A glutamate on a short, polar loop is the landmark of this site on RsfS, a ribosomal silencing factor from a PVC group bacterium. The binder is an antibody Fv, which starts with a heavy-chain arginine paired to that glutamate. All structures and binding effects described here are computed, and none is measured.

Target: MAIQPEQIAREAAAALDAKQAEDIRIYDVRGVSNLTDVTIVATGTSGPHLKALISEVQRRMKDLGVASYRTSGTPDSGWVVVDYVHVVVHVFSPEARDYYAIEKLWATATVIPLPQF

Starting Fv: VH: EVQLVESGAEVKKPGSSVKVSCKASGGSFSSSVFSWVRQAPGQGLEWMGRINLFIDTTRYAQKFQGRVTITADESTSTAYMELSSLRSEDTAVYYCARGVRLSGSNIPAYWGQGTTVTVSS VL: QSALTQPASVSGSLGQSVTISCTGTSSDVGRYNDVSWYQQHPGKAPNLMIYDSYRFSGVSNRFSGSKSGNTASLTISGLQAEDEADYYCSSSLIKNGAVFGGGTKLTVL

Predicted structure:
């Protein structure tokens, strides 16, 4: 069974929400980026919090049978990326999110509202 | 049922400190977010800060940075707000509020009845 | 001064509708759907009514929230005497915690 990007995005957002991520944003980047279909961005407030966020995302994706293509960055760097091909999850420290400002690349993308969890 | 019981009214002199308590029942204390909001007589609501016990963070409004300290004691299920260097302008009702996680945010949802703090000489 | 602007007062007649506005910058209201509404009767703690566009548990369907551009709105239909109260909007700021609007006194005529 093919799991759609929307289901992957919903589960990743639910994972981030369950671990109290701040400022969770979901962008539909179809037609804005040629690298993926959906991006998710969230903020963690410490290294241990970033680690917990990523671990919960990875745990839920494993339960769905969805393997990551690549994980990049580290909690200590303040930016971690988990790439599920059609969905890419970014978690940032507050300082790194402000500094890199990657959401400006998606200024014209549709913001997908968070579902009720 | 979620309930918040705040400590009793206080009369304080300028230059002193006050520490207001907020005892919580219902729900899990260690996964809770508590906000402190004050209201001067005849004025609006003013956010002072919050403590998120789930991720061990504290945030303070810039106006109160350096004068406010928000803490919690898990053994007594009690959150605290301490305001130092009191002035007459600090005369207000001080509310604690327990958040619920809604739409990716911690929204103050369950409120204590407030603690009146009067600062006068 | 609050970063969220509300009118100081609004009024409406029994049975009518009123709308209370809350205007901020794009970081407070705009793209990121993060506005809540509180009702406060004299001498009482605030009550959460609306978060984003959703009613909090137990809130009458006469209360609804919406947003357009940088302005969030609380609409109260079928006004009743007990709706006379102060109403506050609030936004959770990403970086600096939260903020309340200055409040709006609703008078029911």
């Amino acid at each position: 069974m093919a799991i759609q990007p929307e289901q992957i995005a919903r589960e990743a957002a639910a994972a981030l929400d369950a671990k109290q991520a701040e400022d969770i944003r979901i962008y539909d980047v179809r037609g804005v980026s040629n690298l993926t279909d959906v991006t998710i961005v969230a903020t963690g407030t410490s290294g241990p919090h970033l680690k917990a966020l990523i671990s919960e995302v990875q745990r839920r994706m494993k339960d769905l049978g969805v393997a990551s293509y690549r994980t990049s960055g580290t909690p200590d760097s303040g930016w971690v990326v988990v790439d599920y091909v059609h969905v890419v999850v970014h978690v940032f420290s507050p300082e790194a999110r402000d500094y890199y400002a990657i959401e400006k690349l998606w200024a014209t993308a549709t913001v997908i509202p968070l579902p009720q969890f | 049922e979620v309930q918040l019981v705040e400590s009793g009214a206080e009369v304080k002199k300028p230059g002193s400190s006050v520490k207001v308590s907020c005892k919580a029942s219902g729900g899990s204390f260690s996964s809770s977010v508590f906000s402190w909001v004050r209201q001067a007589p005849g004025q609006g609501l003013e956010w002072m800060g919050r403590i998120n016990l789930f991720i061990d963070t504290t945030r303070y409004a810039q106006k109160f940075q350096g004068r406010v300290t928000i803490t919690a004691d898990e053994s007594t299920s009690t959150a605290y707000m301490e305001l130092s260097s009191l002035r007459s302008e600090d005369t207000a009702v001080y509310y604690c509020a327990r958040g619920v996680r809604l739409s990716g945010s911690n929204i103050p949802a369950y409120w204590g009845q407030g603690t009146t703090v009067t600062v006068s000489s | 001064q609050s970063a969220l602007t509300q009118p100081a007062s609004v009024s409406g007649s029994l049975g009518q509708s009123v709308t209370i506005s809350c205007t901020g910058t794009s970081s407070d209201v705009g793209r990121y759907n993060d506005v809540s509404w509180y009702q406060q009767h004299p001498g009482k703690a605030p009550n959460l009514m609306i978060y984003d566009s959703y009613r909090f548990s137990g809130v009458s369907n006469r209360f609804s929230g919406s947003k357009s551009g940088n302005t969030a709105s609380l609409t109260i239909s079928g006004l009743q005497a007990e709706d006379e109260a102060d109403y506050y909007c609030s936004s959770s700021l990403i970086k600096n915690g939260a903020v309340f609007g200055g409040g709006t006194k609703l008078t029911v005529l």

Binder residues are marked HC (heavy chain) or LC (light chain), and unmarked residues are the target's. Numbering runs sequentially along each chain and follows no antibody scheme.

## Variant 1: HC Phe54Met + Thr57Val + Arg101His

In CDR-H2, HC Phe54 rests against Lys19 and Gln20, and HC Thr57 against Thr45. In CDR-H3, HC Arg101 forms a salt bridge with Asp17 and hydrogen-bonds to Gln20 and the Ala21 backbone.

By the model's reckoning, this variant is a far weaker binder than the start, which remains the working design. It has no reliable pose to inspect. Histidine is shorter than arginine and mostly neutral, so it probably gives up the salt bridge, though the other swaps may share the blame.

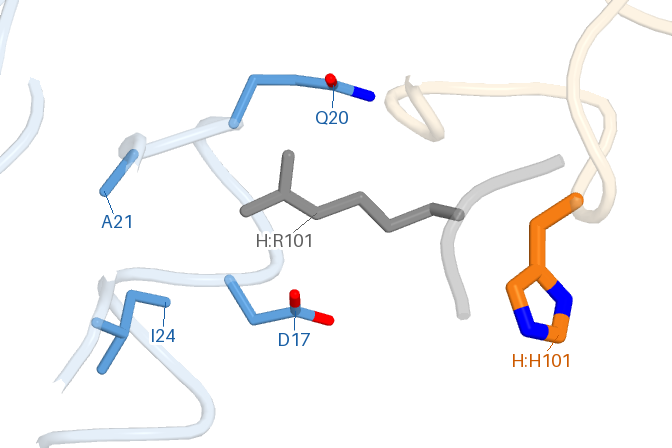
HC Arg101His is overlaid on the earlier pose near Asp17, Gln20 and Ala21, with the old side chain gray, the new one orange and target residues blue. Here and below, any dashes link polar atoms that lie close in one sampled model; a bond that most other predictions lack is treated as absent in the text.

## Variant 2: LC Lys95Leu

LC Lys95, in CDR-L3, makes a salt bridge with Asp98. The way I read the prediction, leucine here is a large loss for binding, and it is dropped. The model cannot place this Fv with confidence, plausibly because a hydrocarbon side chain offers the carboxylate nothing to pair with.

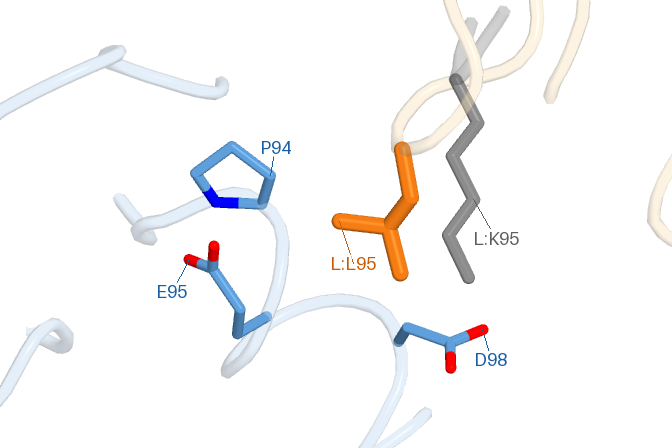
LC Lys95Leu is shown with Pro94, Glu95 and Asp98.

## Variant 3: HC Ser105Arg

HC Ser105 sits in CDR-H3 without a lasting target contact. Arginine is predicted to be beneficial for binding, and this variant becomes the working design.

The new side chain only grazes Asp17. Elsewhere, LC Arg31 gains a hydrogen bond to the Ala107 backbone and LC Tyr32 settles against Tyr27. A positive charge may suit this acidic stretch, but the benefit could also be indirect.

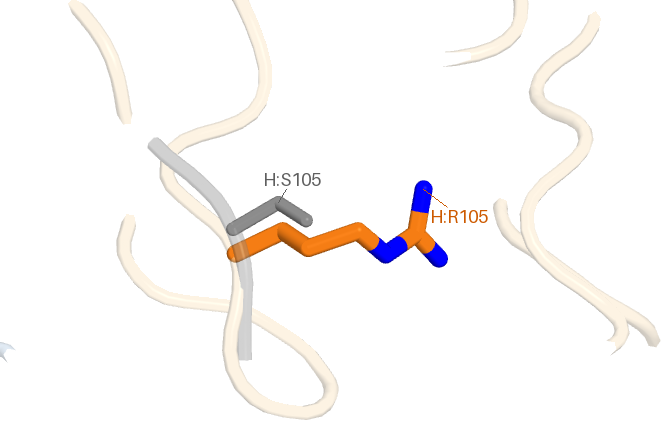
HC Ser105Arg is shown with no target residue near enough to draw.

## Variant 4: HC Ser103Arg + Gly104Pro + Arg105Lys

Within CDR-H3, HC Ser103 brushes Leu114 and Pro115, HC Gly104 hydrogen-bonds through its backbone to Asp17, and HC Arg105 just reaches that aspartate.

With these swaps introduced, predicted affinity falls sharply, and none is kept. No dependable pose emerges. I suspect the proline, which removes a backbone NH and restricts the loop's shape, but its effect is not isolated.

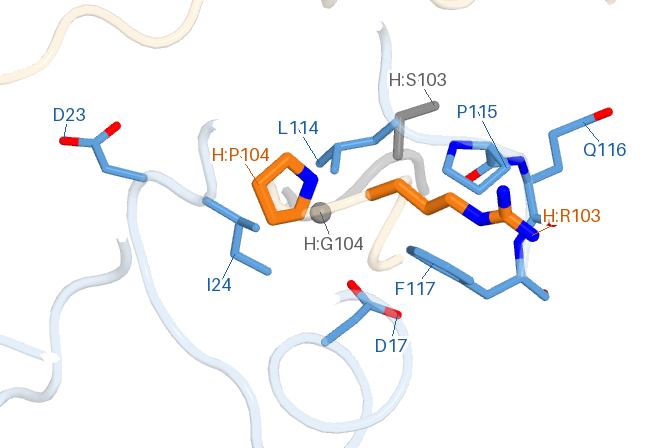
HC Ser103Arg and Gly104Pro are overlaid on the earlier pose near Asp17, Asp23, Ile24 and Leu114 through Phe117.

## Variant 5: LC Arg31Ala + Tyr32Trp + Asn96Tyr

In CDR-L1, LC Arg31 hydrogen-bonds to the backbone of Trp106, Ala107 and Ala109, while LC Tyr32 lies against Arg25, Tyr27 and Val111 and bonds to Tyr27. LC Asn96, in CDR-L3, has no regular partner.

The model makes this a much weaker binder than the working design, so it is discarded. Its placement is uncertain. Alanine cannot replace arginine's hydrogen bonds, which is a likely cost, and the bulkier aromatics may add to it.

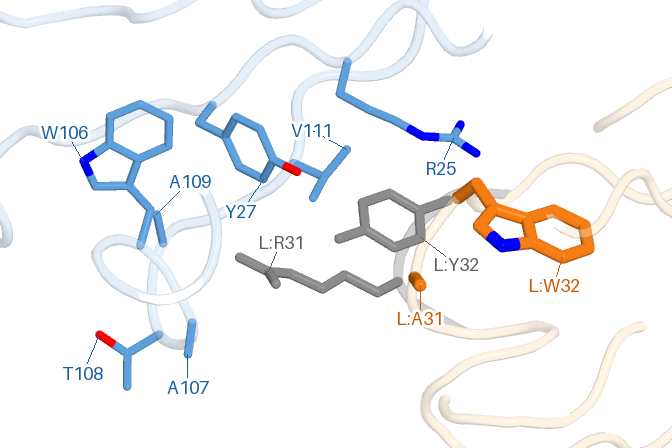
LC Arg31Ala and Tyr32Trp are overlaid on the earlier pose near Arg25, Tyr27, Trp106, Ala107, Ala109 and Val111.

## Variant 6: HC Asn106Asp + LC Arg31Gly + LC Lys95Ile

HC Asn106, in CDR-H3, hydrogen-bonds to Gln20. LC Arg31 holds the backbone around Ala107, and LC Lys95 only skims Asp98 in the current pose.

As I see it, the computed result is a heavy loss for binding, and the working design stands. Without a trustworthy pose, I can only infer that removing two positive charges and adding a negative one suits this largely acidic surface poorly.

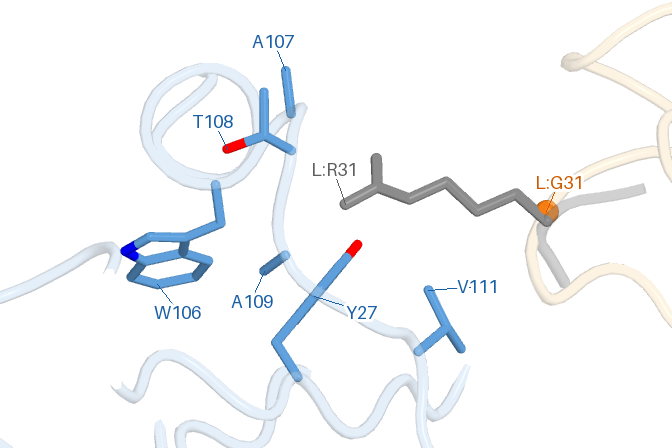
LC Arg31Gly is overlaid on the earlier pose near Trp106, Ala107, Ala109 and Val111.

## Variant 7: HC Ser103Gly

HC Ser103 makes only glancing contact with Leu114 and Pro115. Relative to the working design, glycine is expected to be beneficial for binding, and it is carried forward.

The glycine lightly touches Leu114 and Gln116, and LC Tyr51 loses a hydrogen bond to Gln116. These contacts don't explain the gain, although extra backbone freedom in CDR-H3 might.

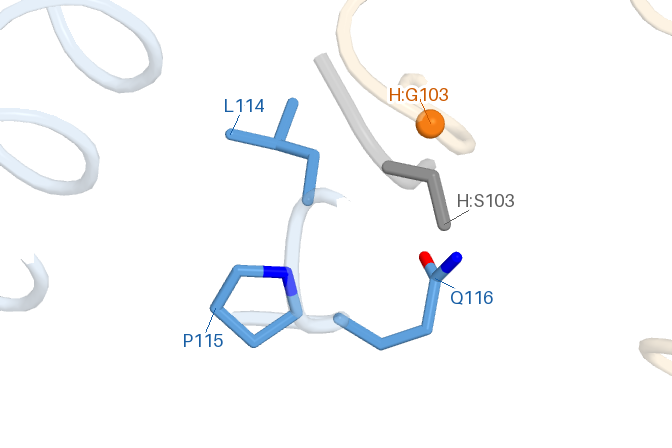
HC Ser103Gly is shown with Leu114, Pro115 and Gln116.

## Variant 8: LC Lys95Asn

In the working design, LC Lys95 again forms its salt bridge with Asp98. With asparagine introduced, modelled affinity falls steeply, so the lysine stays.

Asparagine scarcely reaches Asp98, and LC Tyr32 comes off Val111, although LC Tyr51 regains its bond to Gln116. Polarity alone seems insufficient here without lysine's length and charge.

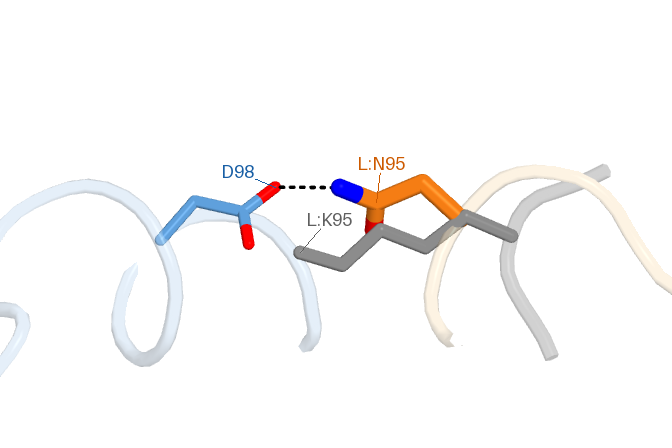
LC Lys95Asn is shown with Asp98.

## Variant 9: LC Lys95Leu

Leucine again replaces the lysine paired with Asp98, now in a design carrying HC Gly103 and HC Arg105. By the model's reckoning, the variant is a far weaker binder, and it is set aside.

Once more there is no convincing pose. Since both a polar and a greasy replacement fare badly, the missing charge and reach are the simplest shared explanation.

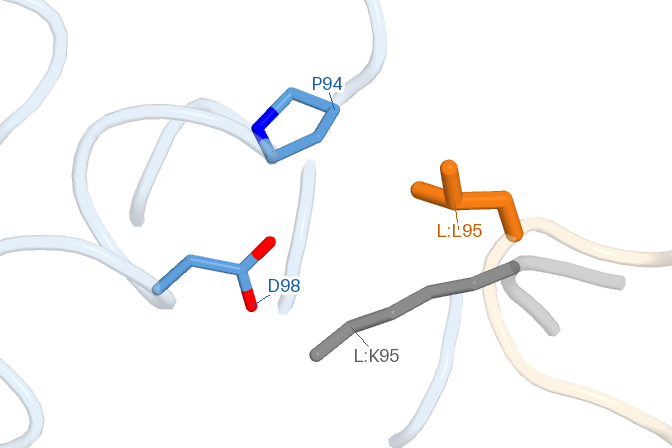
LC Lys95Leu is overlaid on the earlier pose near Pro94 and Asp98.

## Variant 10: LC Ser92Arg

LC Ser92, in CDR-L3, has no consistent contact with the target. I read the prediction for arginine as a loss for binding, and the swap is not kept.

The arginine only brushes Asp23, while nearby LC Ile94 loses its packing on that residue. The HC Arg50 salt bridge to Glu22, which had lapsed, returns, as does the LC Tyr51 bond to Gln116. The contacts are thus mixed, but the added bulk may disturb CDR-L3 without earning a charge pair of its own.

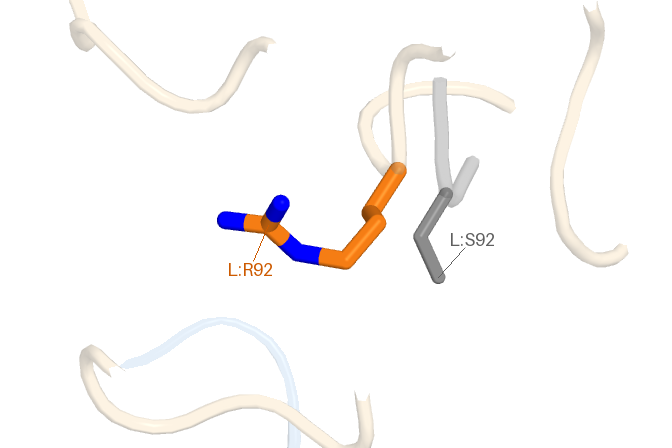
LC Ser92Arg is shown with no target residue within drawing range.

## Variant 11: HC Asn52Tyr + Gly99Ala + Gly103Asn

HC Asn52, in CDR-H2, hydrogen-bonds to Gln20. In CDR-H3, HC Gly99 has no stable target contact and HC Gly103 grazes Leu114 and Gln116. Together the swaps are predicted to be strongly beneficial for binding, and all three enter the working design.

The pose shifts. HC Tyr52 hydrogen-bonds to Glu22 and lies against Glu22 and Thr45, while HC Ala99 still has no partner and HC Asn103 just skims Leu114. HC Arg50 pairs with Glu22, HC Ile55 meets Pro48, and the HC Ser31 backbone bonds to Gln20. In exchange, HC Arg101 and HC Asn106 give up their earlier bonds to Gln20, and HC Arg101 its packing on Asp17.

Tyrosine is the tempting explanation, since it offers both a ring for packing and a hydroxyl for the carboxylate. Still, either CDR-H3 swap could help produce the new pose.

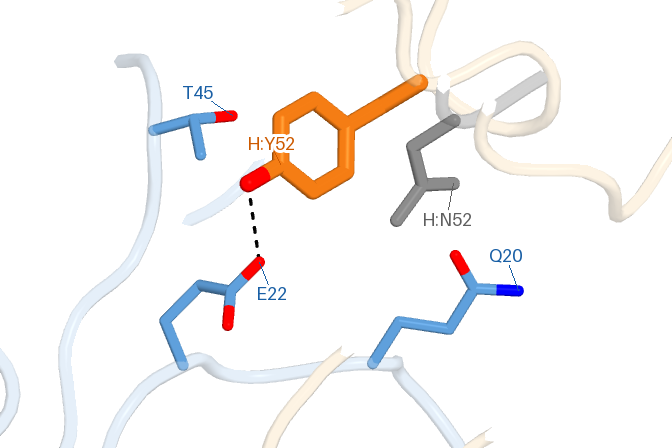
HC Asn52Tyr is shown with Gln20, Glu22 and Thr45.

## Variant 12: HC Ser31Gln + HC Arg101His + LC Tyr32Trp

HC Ser31, in CDR-H1, bonds through its backbone to Gln20. HC Arg101 pairs with Asp17 and bonds to the backbone of Gln20 and Ala21. LC Tyr32 now leans on Glu103, and its backbone bonds to Arg25.

With these swaps in place, computed affinity drops a long way, and the variant is rejected. HC Gln31 and LC Trp32 keep their backbone bonds, but the Glu103 contact goes and LC Arg31 loosens from Trp106 and Ala107. HC His101 offers Asp17 a hydrogen bond in place of a salt bridge. Both variants with this histidine fare badly, which suggests the charge matters, though neither tests it alone.

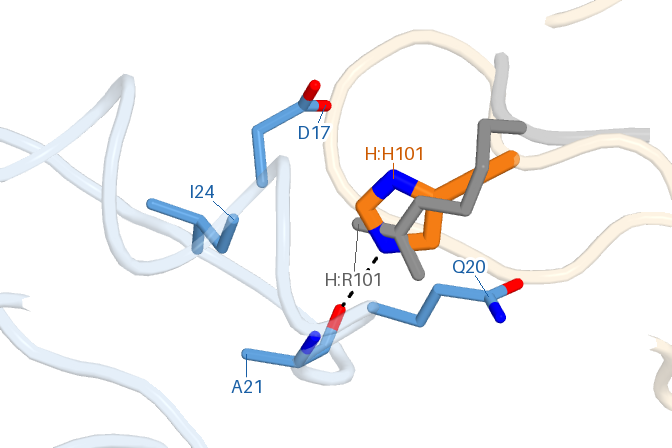
HC Arg101His is shown with Asp17, Gln20, Ala21 and Ile24.

## Variant 13: LC Leu93Lys

LC Leu93, in CDR-L3, makes no persistent target contact. By the model's estimate, the lysine variant is about as good a binder as the working design, which stays unchanged.

Lysine flicks past Asp23 and Arg25, and LC Tyr32 loses its backbone bond to Arg25. A charge loosely placed near both an acid and a base probably gains little.

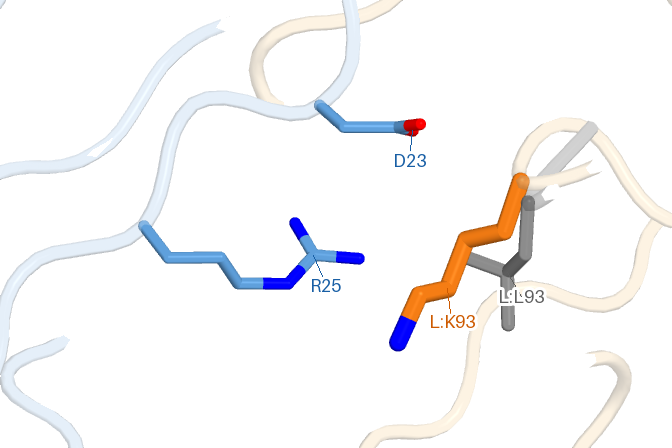
LC Leu93Lys is shown with Asp23 and Arg25.

## Variant 14: HC Thr57Asn + HC Arg59Trp + LC Tyr32Glu

HC Thr57 sits against Thr45 and hydrogen-bonds to Ser46. Its CDR-H2 neighbor HC Arg59 touches Thr45 and Pro94, bonds to the Thr45 backbone and pairs with Glu95. LC Tyr32 contacts Arg25 and Glu103.

The way I see it, this set is a predicted loss for binding, and it is left behind. HC Asn57 bonds to Thr45, and HC Trp59 preserves the packing but not the salt bridge. LC Glu32 hardly reaches Asp23, and LC Arg31 loses its bonds to Trp106 and Ala109. Poorer charge matching on both chains may be responsible.

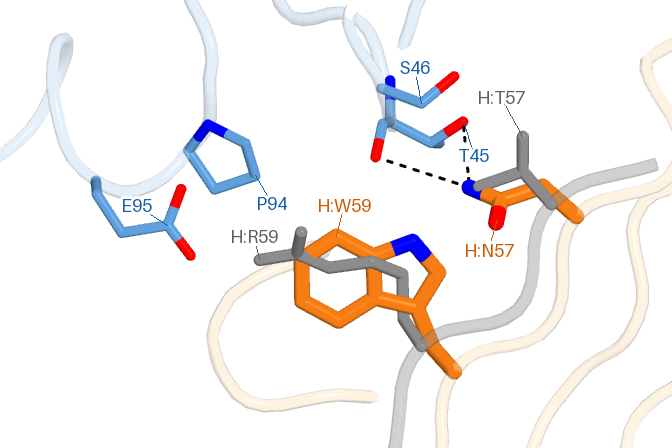
HC Arg59Trp and Thr57Asn are shown with Thr45, Ser46, Pro94 and Glu95.

## Variant 15: HC Arg50Tyr

HC Arg50, in CDR-H2, forms a salt bridge with Glu22. Tyrosine is expected to be highly detrimental to binding, so the arginine is retained.

HC Tyr50 finds no steady partner, and HC Tyr52 leaves Glu22 and Thr45 for the Gln20 backbone. HC Arg101 picks up a salt bridge to Glu22, apparently without making up the difference. I infer that HC Arg50 both pairs with the glutamate and helps keep HC Tyr52 against it.

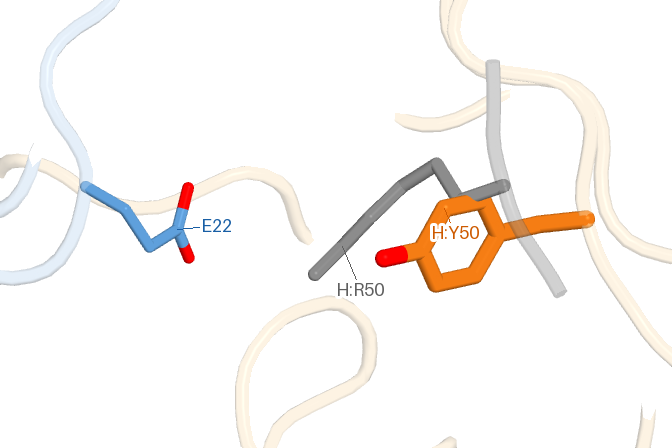
HC Arg50Tyr is shown with Glu22.

## Variant 16: HC Thr57Val

HC Thr57 touches Thr45 and hydrogen-bonds to Ser46. With valine introduced, predicted affinity falls, and the threonine stays.

Valine makes only faint contact with either residue, and HC Ile55 slips off Pro48. Because valine has nearly threonine's shape, with a methyl in place of the hydroxyl, the missing hydrogen bond is the likely cause.

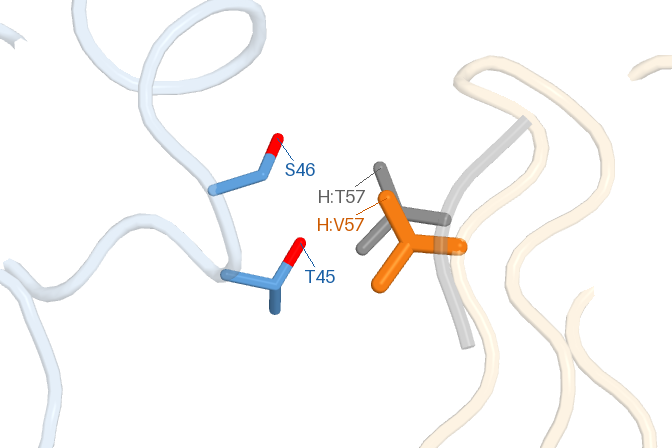
HC Thr57Val is shown with Thr45 and Ser46.

## Variant 17: HC Ser31Gly + Gly104Thr + Arg105Tyr

The HC Ser31 backbone bonds to Gln20, and HC Gly104 makes backbone-to-backbone bonds with Asp23 and Ile24. HC Arg105 rests on Asp23, close to the like charge of Arg25.

By the model's reckoning, this is a weaker binder than the working design, and it is not adopted. HC Tyr105 hydrogen-bonds to Asp23, but HC Gly31 only grazes Gln20 and HC Thr104 trades the Ile24 bond for packing. HC Arg50 and HC Tyr52 both lose Glu22, which may be the main cost, though I can't assign it to one swap.

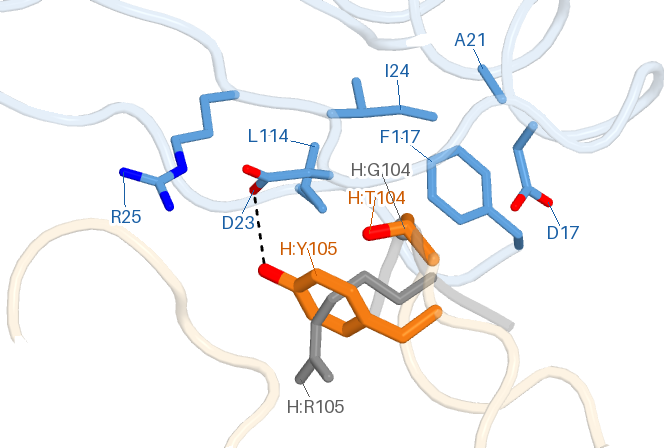
HC Gly104Thr and Arg105Tyr are shown with target residues including Asp17, Asp23, Ile24 and Arg25.

## What this target wants

The best design overall is variant 11, predicted to bind far better than the start. It carries HC Asn52Tyr + Gly99Ala + Ser103Asn + Ser105Arg, with the light chain unchanged.

Final Fv: VH: EVQLVESGAEVKKPGSSVKVSCKASGGSFSSSVFSWVRQAPGQGLEWMGRIYLFIDTTRYAQKFQGRVTITADESTSTAYMELSSLRSEDTAVYYCARAVRLNGRNIPAYWGQGTTVTVSS VL: QSALTQPASVSGSLGQSVTISCTGTSSDVGRYNDVSWYQQHPGKAPNLMIYDSYRFSGVSNRFSGSKSGNTASLTISGLQAEDEADYYCSSSLIKNGAVFGGGTKLTVL

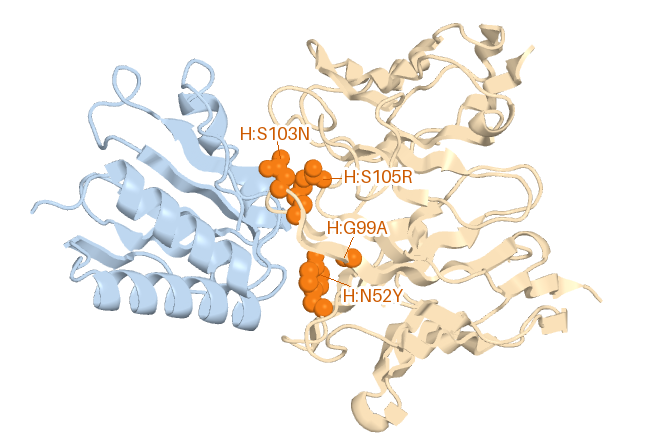
The whole final complex shows the target in pale blue, the binder in pale orange and the side chains that differ from the start as orange spheres.

The predictions favor a binder built around Glu22, with arginine at HC 50 for the salt bridge and tyrosine at HC 52 and asparagine at HC 106 for hydrogen bonds and packing. Beside them, glycine at HC 104 pairs with the target backbone. A small hydroxyl side chain at HC 57 suits Ser46, while hydrophobic HC Phe54 and HC Ile55 cover Lys19, Pro48 and His49.

Around that center, they favor long, positive side chains: HC Arg101 at Asp17, HC Arg59 at Glu95, HC Arg105 near Asp23, LC Arg31 on the backbone around Ala107, and LC Lys95, which pairs with Asp98 in earlier poses and lies against Glu95 in the final one. Of these, only HC 105 and LC 95 are tested by single swaps.

They argue against neutralizing those charges, removing the hydroxyl at HC 57 and, less certainly, replacing the glycine at HC 104. Positive charge also needs the right location, since adding it at LC 92 or LC 93 brings no predicted benefit.